# Side-chain requirements of a minibinder against a DUF3885 protein

The target was a DUF3885 domain-containing protein from Hyphomicrobiales, possibly a single domain of it. Its site combined strands bearing aromatic and charged side chains with neighbouring helices and loops, several of them acidic.

Target sequence: MSMSDSEAIEAFAREWAAFYADRKPMGWMLRQDKSLPWIRFHSLPGSKRYPEDHNEEAIVLQRARVLGKAILGGNADCWQVQCRPKEPNPPYWSVPVTGVESSTFADDEEDGGLWTAYVSSITWRRNELDATLLAIADDRSGPTLWVSRKTGKIFAPYDGGFDLFPASMNEVARLKADHEDWLSSHPDGL

Starting minibinder of 66 residues: MDRRRRSIEVTYRVDPDGNIYIDALTERARRALAGRGFRQQSDLDDRSFTPESFERYLARLRAALD

Computed backbone of the complex, before any changes:
């Protein structure tokens, strides 16, 4: 349904700014901002980082679908945001980006370079993102997040689990209670 | 000389079942991973690795240090 690349870029920039101002659309950077409600869940029992067989992949996908629906809503209109380093020594991520180039921003690390965000408008559907979710879990896809166009809430899976950015600390508490078995025992919730 | 840098950059432990956990990275390793865009891997988040996935992590670190 999205018509042109320039329309998508402008719509994303306006909608993102309304929810997040000048924050950058990368889960790692959002997690560093202590003013944002945030909760992390792990992708596998025992806090195992990577799935090694079909049964473990099914667990990762099941947790991703449950959490993605909880934070984004069923059939939610979302922006999918993929980030890649702008300049050389290509990343190890073999999955290409599918969105349009939206913005370039600096990494906040002293030695970091520039990142480019690529955006696409998608509908979040139960099983349609399985290949993408497994690629993220296996660190083949690089930084990826989905933000609800209606609510601004964020689902940011990574290779080891899922960072969620709900609208309030009350929602953080609810998510913790609903999925207690998937929480980290790490003192900082990592 | 270069082959010994791998063991200097990462401190890890192995539990009785053979699971591997990263306890520490040197600042050099942390910055190298972050500089190549592997920011989530630079967190010390107490995740378990198998020998196979740990070797993949070390390969990424070696590439980032080049």
């Amino acid at each position: 349904m999205s018509m042109s690349d320039s329309e998508a870029i402008e719509a994303f920039a306006r909608e993102w700014a309304a929810f997040y101002a000048d924050r950058k659309p990368m889960g790692w950077m959002l997690r560093q901002d202590k003013s944002l409600p945030w909760i992390r869940f792990h992708s596998l029992p025992g806090s195992k980082r990577y799935p090694e067989d079909h049964n473990e992949e099914a667990i990762v996908l099941q947790r991703a679908r449950v959490l993605g629906k909880a934070i984004l809503g069923g059939n939610a209109d979302c922006w999918q945001v993929q980030c890649r380093p702008k300049e050389p020594n290509p990343p190890y991520w073999s999955v290409p980006v599918t969105g349009v180039e939206s913005s370039t921003f600096a990494d906040d690390e002293e030695d970091g370079g520039l990142w480019t965000a690529y955006v696409s408008s998608i509908t979040w559907r139960r099983n349609e993102l399985d290949a993408t979710l497994l690629a993220i879990a296996d660190d083949r896809s690089g930084p990826t997040l989905w933000v609800s166009r209606k609510t601004g809430k964020i689902f940011a899976p990574y290779d080891g689990g899922f960072d969620l950015f709900p609208a309030s600390m009350n929602e953080v508490a609810r998510l913790k209670a609903d999925h207690e078995d998937w929480l980290s025992s790490h003192p900082d919730g990592l | 000389m270069d082959r010994r840098r791998r063991s200097i950059e990462v401190t890890y432990r192995v539990d009785p079942d053979g699971n591997i956990y990263i306890d520490a990275l040197t600042e050099r390793a942390r910055r190298a991973l972050a500089g190549r865009g592997f920011r989530q891997q630079s967190d010390l988040d107490d995740r378990s690795f198998t020998p196979e996935s740990f070797e993949r992590y070390l390969a990424r670190l070696r590439a980032a240090l080049d």

The binder met this site mainly through the loop between its two helices. Each design carried edits to the best binder so far, termed the reference. All structures and binding effects were computed rather than measured, and could be mistaken.

## 1. Positions 39, 46, 47 and 51

The edits were arginine 39 to histidine, aspartate 46 to glutamate, arginine 47 to tyrosine and proline 51 to glutamate. The predicted effect was stabilizing for binding, and this design became the reference.

Binder Arg47 had lain near the target's like-charged Arg40. Tyr47 removed that pairing, kept hydrogen bonds to target His42 and Tyr158, and packed against both. In the same binder loop, Glu46 reached target His186 more fully, Asp43 gained a salt bridge to target Arg40, and His39 gave up salt bridges to target Asp107 and Glu109. Position 51 made no lasting contact with either side chain. Relief of repulsion plausibly helped, although no edit was isolated.

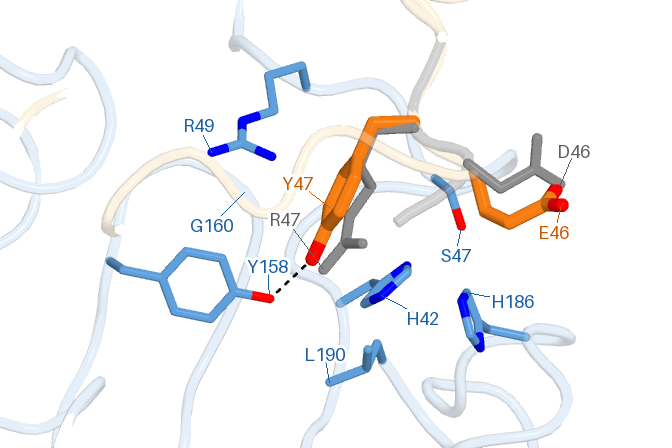
Arginine 47 to tyrosine and aspartate 46 to glutamate, with old side chains gray, new ones orange, and target residues including His42, Tyr158 and His186 blue. Only one of the repeated predictions is pictured each time, with dashes for its possible hydrogen bonds; the text goes by what most predictions agree on, which may be fewer bonds.

## 2. Positions 45 and 60

What aspartate 45 to proline and arginine 60 to lysine produced was tighter predicted binding, and both edits entered the reference.

In the loop, Pro45 lost the aspartate's hydrogen bond to target His186. On the second helix, Lys60 kept the salt bridge to target Asp139 but left target Tyr92. Hydrogen bonds appeared from binder His39 to target Asp107 and from binder Gln40 to target Arg40. Proline restricts the backbone and may have steadied the loop, since the edited residues' own contacts did not explain the gain.

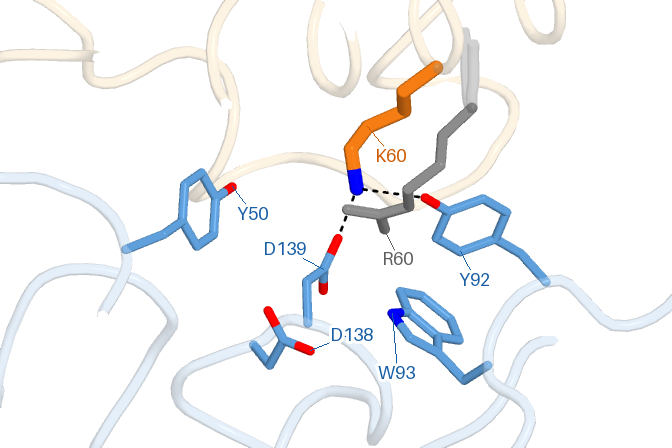
Arginine 60 to lysine, with target Tyr92, Asp138 and Asp139.

## 3. Positions 39, 46, 47 and 60

There was reason to expect that histidine 39 to arginine, glutamate 46 to aspartate, tyrosine 47 to glutamine and lysine 60 to arginine made binding weaker. The reference stood.

Binder Gln47 still hydrogen-bonded to target Tyr158, but not to target Arg40 or His42. The binder shifted, its Arg39 approached the target's positive Arg40, and position 60 lost its salt bridge. Any of these could have contributed.

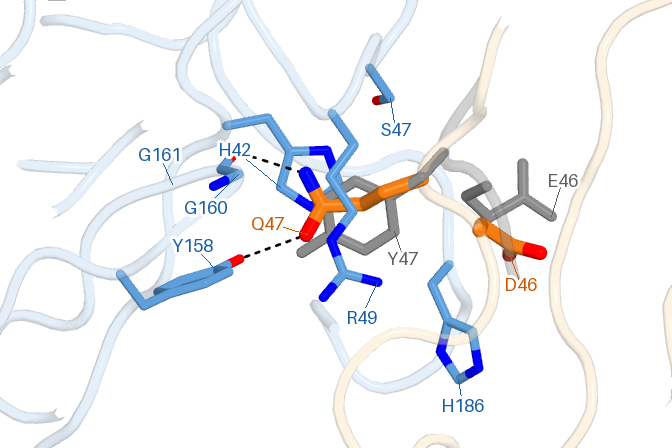
Tyrosine 47 to glutamine and glutamate 46 to aspartate, with target His42, Tyr158 and His186.

## 4. Positions 46 and 52

The edits were glutamate 46 to aspartate and glutamate 52 to aspartate. The computed verdict was roughly neutral for binding, and neither was kept.

The binder's shorter Asp46 lost hydrogen bonds to target Ser47 and Ser185, while its Asp52, on the second helix, eased a close approach to the target's own Glu52. A loss and a gain may have cancelled, or both may have mattered little.

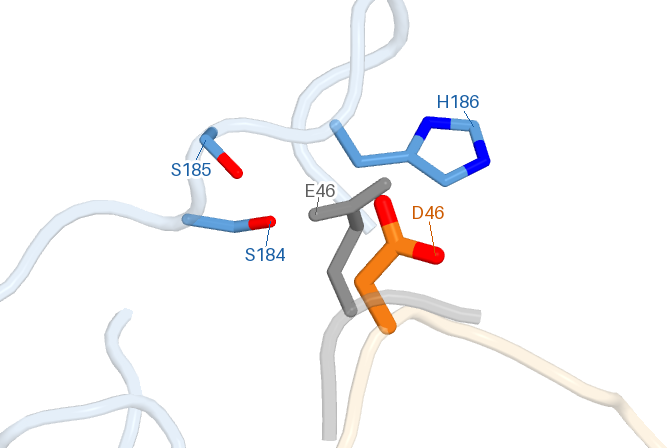
Glutamate 46 to aspartate, with target Ser184, Ser185 and His186.

## 5. Positions 35 and 43

What glycine 35 to methionine and aspartate 43 to serine produced was much weaker predicted binding, and the reference was retained.

Binder Asp43 had bridged target Arg31 and Arg40, whose charges a neutral serine could not balance. The binder moved, leaving Ser43 grazing target His186 and Met35, on the first helix, against target Pro85. The lost salt bridges were a likely cause, though added bulk at 35 may also have displaced the binder.

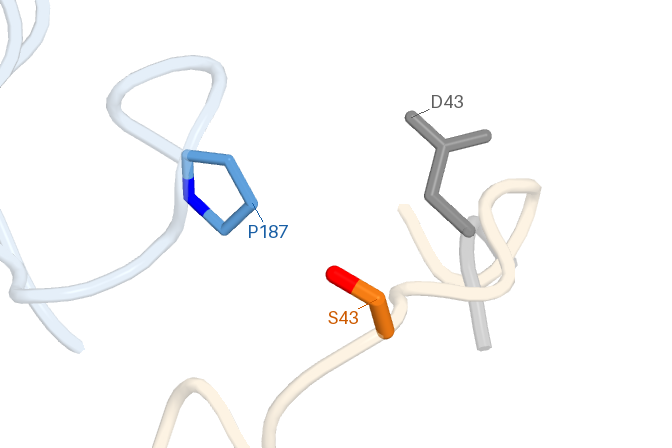
Aspartate 43 to serine, with target Pro187 and the old binder laid onto the new pose.

## 6. Positions 41 and 47

Glutamine 41 to arginine and tyrosine 47 to phenylalanine were expected to make binding weaker, and were not adopted.

Binder Phe47 preserved the ring packing but, lacking a hydroxyl, lost the hydrogen bonds to target Arg40, His42 and Tyr158. Binder Arg41 formed a salt bridge with target Asp139 and a hydrogen bond with target Tyr92, while leaving target Asp159. The new contacts apparently did not compensate.

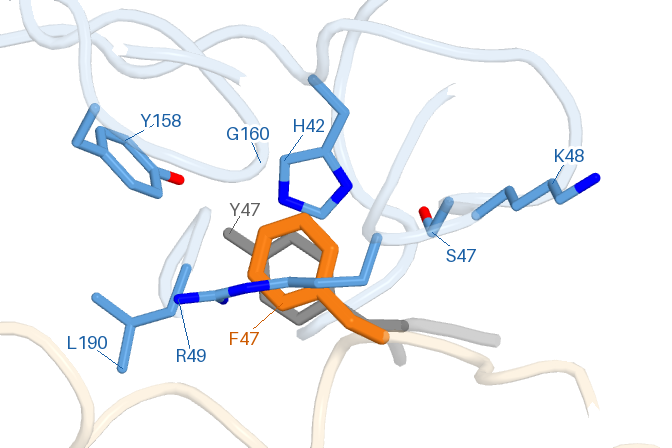
Tyrosine 47 to phenylalanine, with target His42, Arg49 and Tyr158.

## 7. Positions 35, 38, 48 and 60

The edits were glycine 35 to alanine, phenylalanine 38 to proline, serine 48 to valine and lysine 60 to arginine. The predicted effect was strongly destabilizing for binding, and none was kept.

The binder could not be placed reliably, so its new contacts were unknown. In the reference, Phe38 had rested against target Tyr92 and Trp93, and Ser48 had paired with the target backbone. Proline removes both the aromatic ring and a backbone hydrogen-bond donor, but its share in the result remained conjectural.

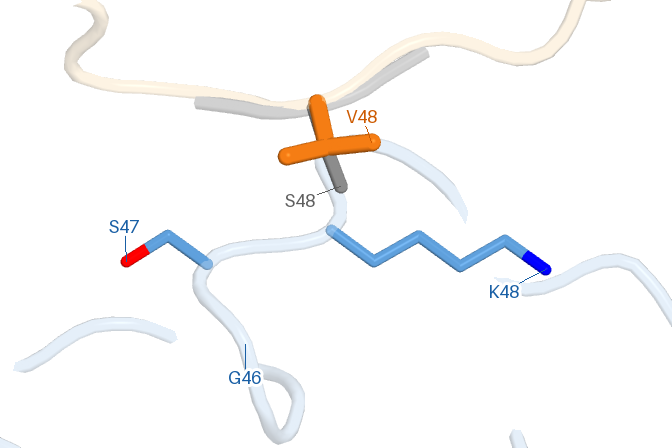
Serine 48 to valine, with target Gly46, Ser47 and Lys48.

## 8. Positions 30, 38, 41 and 52

What arginine 30 to isoleucine, phenylalanine 38 to serine, glutamine 41 to leucine and glutamate 52 to methionine produced was far weaker modelled binding. The reference was unchanged.

On the binder, Ile30 lost the salt bridge to target Glu109, Ser38 lost the aromatic packing, and Leu41 could not hydrogen-bond to target Asp139 and Asp159. The pose changed, and contact between binder Met52 and target Glu52 seemingly did not offset these losses.

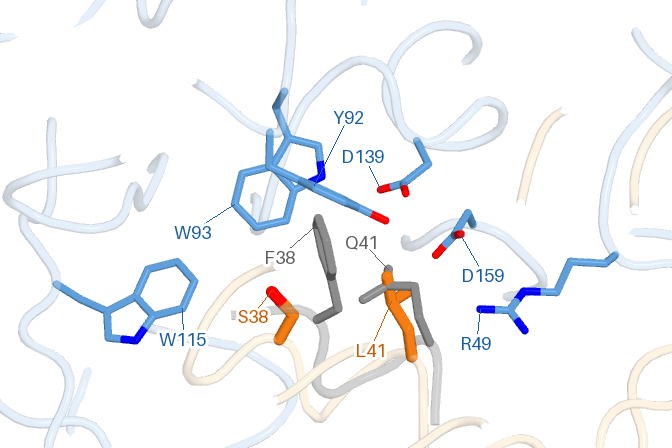
Glutamine 41 to leucine and phenylalanine 38 to serine, with target Tyr92, Trp93, Asp139 and Asp159.

## 9. Positions 39, 44, 47 and 52

There was reason to expect that histidine 39 to arginine, leucine 44 to aspartate, tyrosine 47 to arginine and glutamate 52 to alanine made binding much weaker. All were discarded.

Binder Arg39 regained salt bridges to target Asp107 and Glu109, and binder Asp44 formed one with target Arg49, while Ala52 made no stable contact. However, binder Arg47 again placed a positive charge beside target Arg40. That repulsion and the missing ring may have outweighed the added salt bridges.

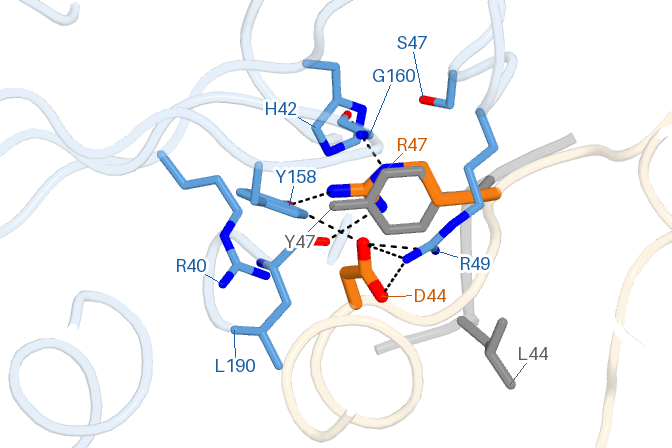
Tyrosine 47 to arginine and leucine 44 to aspartate, with target Arg40, Arg49 and Tyr158.

## 10. Positions 48 and 56

The edits were serine 48 to valine and arginine 56 to tryptophan. The computed verdict was destabilizing for binding, so the reference stood.

Binder Val48 kept the backbone pairing with target Ser47 and Arg49 but lost the serine's hydrogen bond to the backbone of target Gly46. On the second helix, Arg56 had brushed target Tyr50 and Asp138, whereas Trp56 found no steady partner. Either the hydroxyl or the positive charge may have been useful.

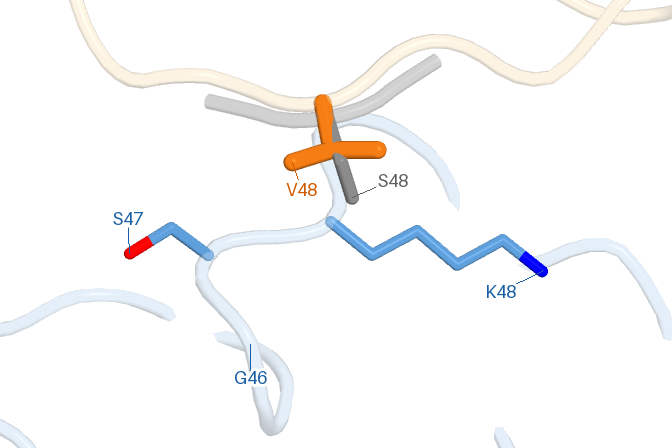
Serine 48 to valine, with target Gly46, Ser47 and Lys48.

## 11. Positions 47 and 53

What tyrosine 47 to phenylalanine and serine 53 to threonine produced was weaker predicted binding, and neither was retained.

Thr53, on the binder's second helix, sat more closely against target Tyr50 and Glu52 than serine had. Binder Phe47 again kept its packing without the hydrogen bonds, making the missing hydroxyl the likelier cause.

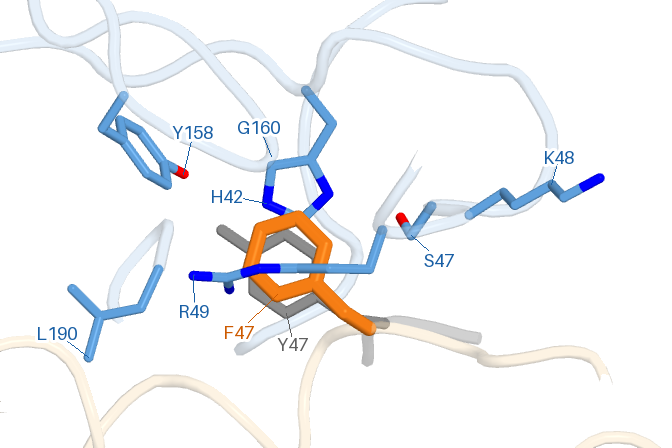
Tyrosine 47 to phenylalanine, with target His42, Tyr158 and Gly160.

## 12. Positions 43 and 56

Aspartate 43 to methionine and arginine 56 to glutamine were expected to make binding far weaker, and were set aside.

No dependable arrangement of the complex emerged. Binder Arg56 had been peripheral, whereas Asp43 had paired with target Arg31 and Arg40. As in design 5, the result suggested a need for negative charge at 43, though neither design changed that position alone.

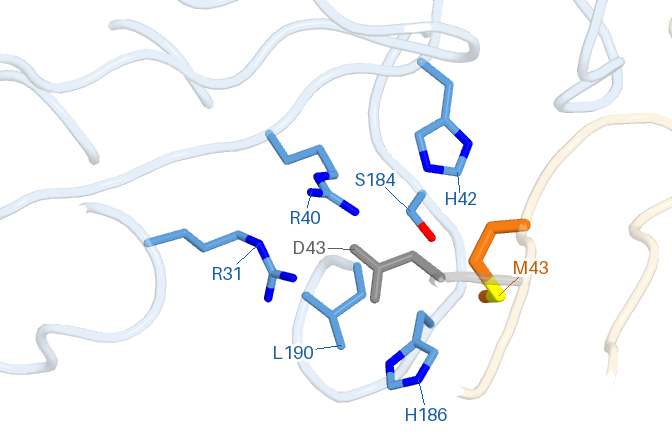
Aspartate 43 to methionine, with target Arg31 and Arg40 and the variant laid onto the earlier design's pose.

## 13. Positions 39 and 40

The edits were histidine 39 to tryptophan and glutamine 40 to phenylalanine. The predicted effect was destabilizing for binding, and the reference remained.

Binder Gln40 had lain against target Trp28 and Tyr158 while hydrogen-bonding to target Arg40 and Asp163. In the altered pose, Phe40 only skimmed target Tyr92, Trp39 met target Pro90 and Trp93, and Phe38 moved onto target Trp28 and Trp115. Aromatic packing appeared to be a poor substitute for the polar network.

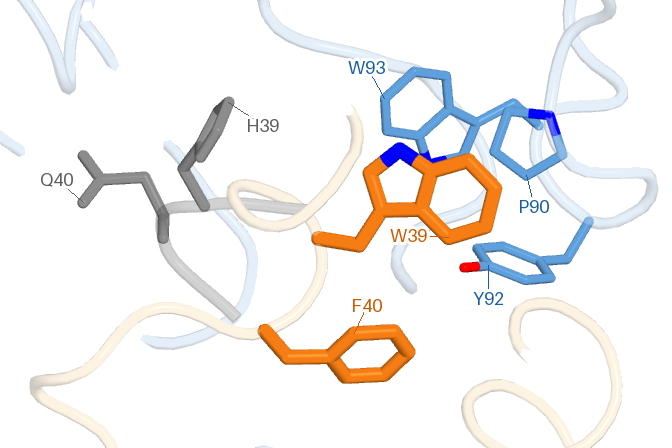
Histidine 39 to tryptophan and glutamine 40 to phenylalanine, with target Pro90, Tyr92 and Trp93 and the old binder laid onto the new pose.

## 14. Positions 30 and 47

What arginine 30 to leucine and tyrosine 47 to phenylalanine produced was weaker modelled binding. Neither was carried forward.

Leu30 removed the first helix's salt bridge to target Glu109, and binder Phe47 again lacked tyrosine's hydrogen bonds. Phenylalanine had now fared worse beside three different companion edits, which strengthened the case for the hydroxyl.

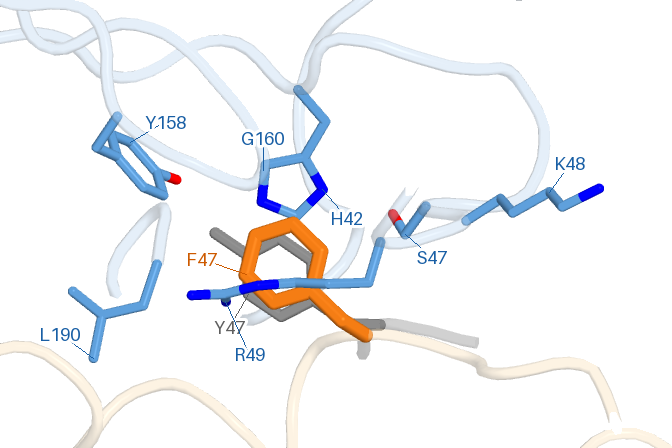
Tyrosine 47 to phenylalanine, with target His42, Ser47 and Tyr158.

## 15. Positions 41, 47, 56 and 60

There was reason to expect that glutamine 41 to isoleucine, tyrosine 47 to asparagine, arginine 56 to histidine and lysine 60 to arginine made binding much weaker. The reference was kept.

Binder Ile41 lost hold of target Asp139 and Asp159, and the short Asn47 bonded to the target backbone instead of engaging target His42 and Tyr158. Binder His56 made no persistent contact. Added contacts from binder Arg60 to target Tyr92 and the backbone of target Asp138 and Asp139 apparently could not make up for the losses in the loop.

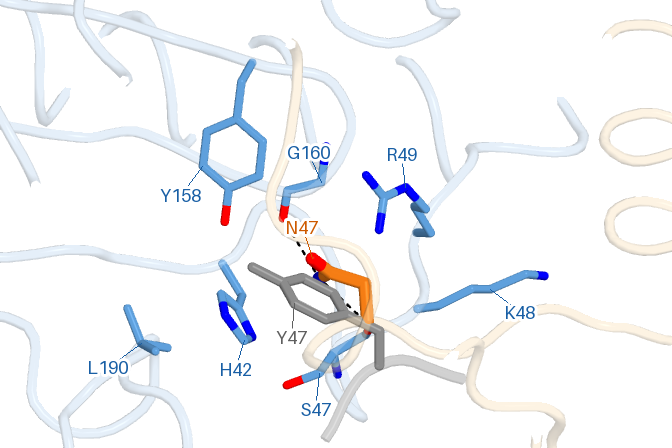
Tyrosine 47 to asparagine, with target Ser47, Arg49 and Gly160.

## 16. Positions 39, 44, 52 and 56

The edits were histidine 39 to arginine, leucine 44 to valine, glutamate 52 to aspartate and arginine 56 to lysine. The computed verdict was strongly destabilizing for binding, and none was adopted.

Binder Arg39 formed salt bridges with target Asp107 and Glu109, and Val44 met target His186 and Leu190, while binder Asp52 and Lys56 made little or no contact. Binder Gln40 lost hydrogen bonds to target Arg40 and Arg49, and Phe38 left target Trp93. These changes did not readily explain so large a decline.

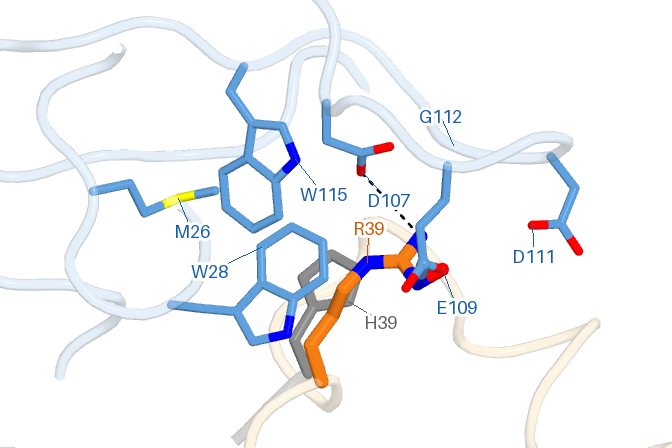
Histidine 39 to arginine, with target Trp28, Asp107 and Glu109.

## The final design and the target's preferences

Design 2 was the best overall, with far better predicted binding than the start. It carried His39, Glu46, Tyr47 and Glu51 from design 1, together with Pro45 and Lys60.

Final sequence: MDRRRRSIEVTYRVDPDGNIYIDALTERARRALAGRGFHQQSDLPEYSFTEESFERYLAKLRAALD

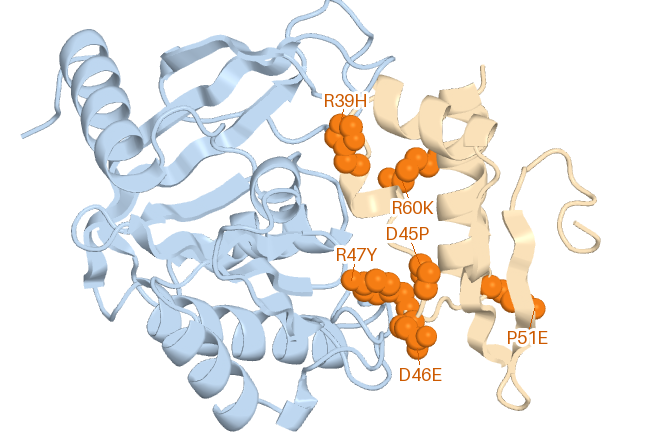
The final complex, with the target pale blue, the binder pale orange and the side chains that differ from the start as orange spheres.

Because edits always came in groups, the preferences at single positions remained inferences. The predictions favored an interface carried by binder loop residues 38 to 50. The best-supported features were tyrosine at 47, offering both a ring and a hydroxyl to target His42 and Tyr158, and aspartate at 43, facing target Arg31 and Arg40. They also favored hydrogen-bonding glutamines at 40 and 41, phenylalanine at 38 against target Tyr92 and Trp93, histidine at 39 and serine at 48. On the binder's helices, Arg30 and Lys60 complemented target Glu109 and Asp139, while shortening the acidic side chains at 46 and 52 together was tolerated.

The predictions disfavored designs that removed the charge at 43, put a positive charge near target Arg40, or replaced the loop's hydrogen-bonding residues at 40, 41, 47 or 48 with hydrophobic ones. New salt bridges elsewhere did not rescue designs in which this central polar network was disturbed.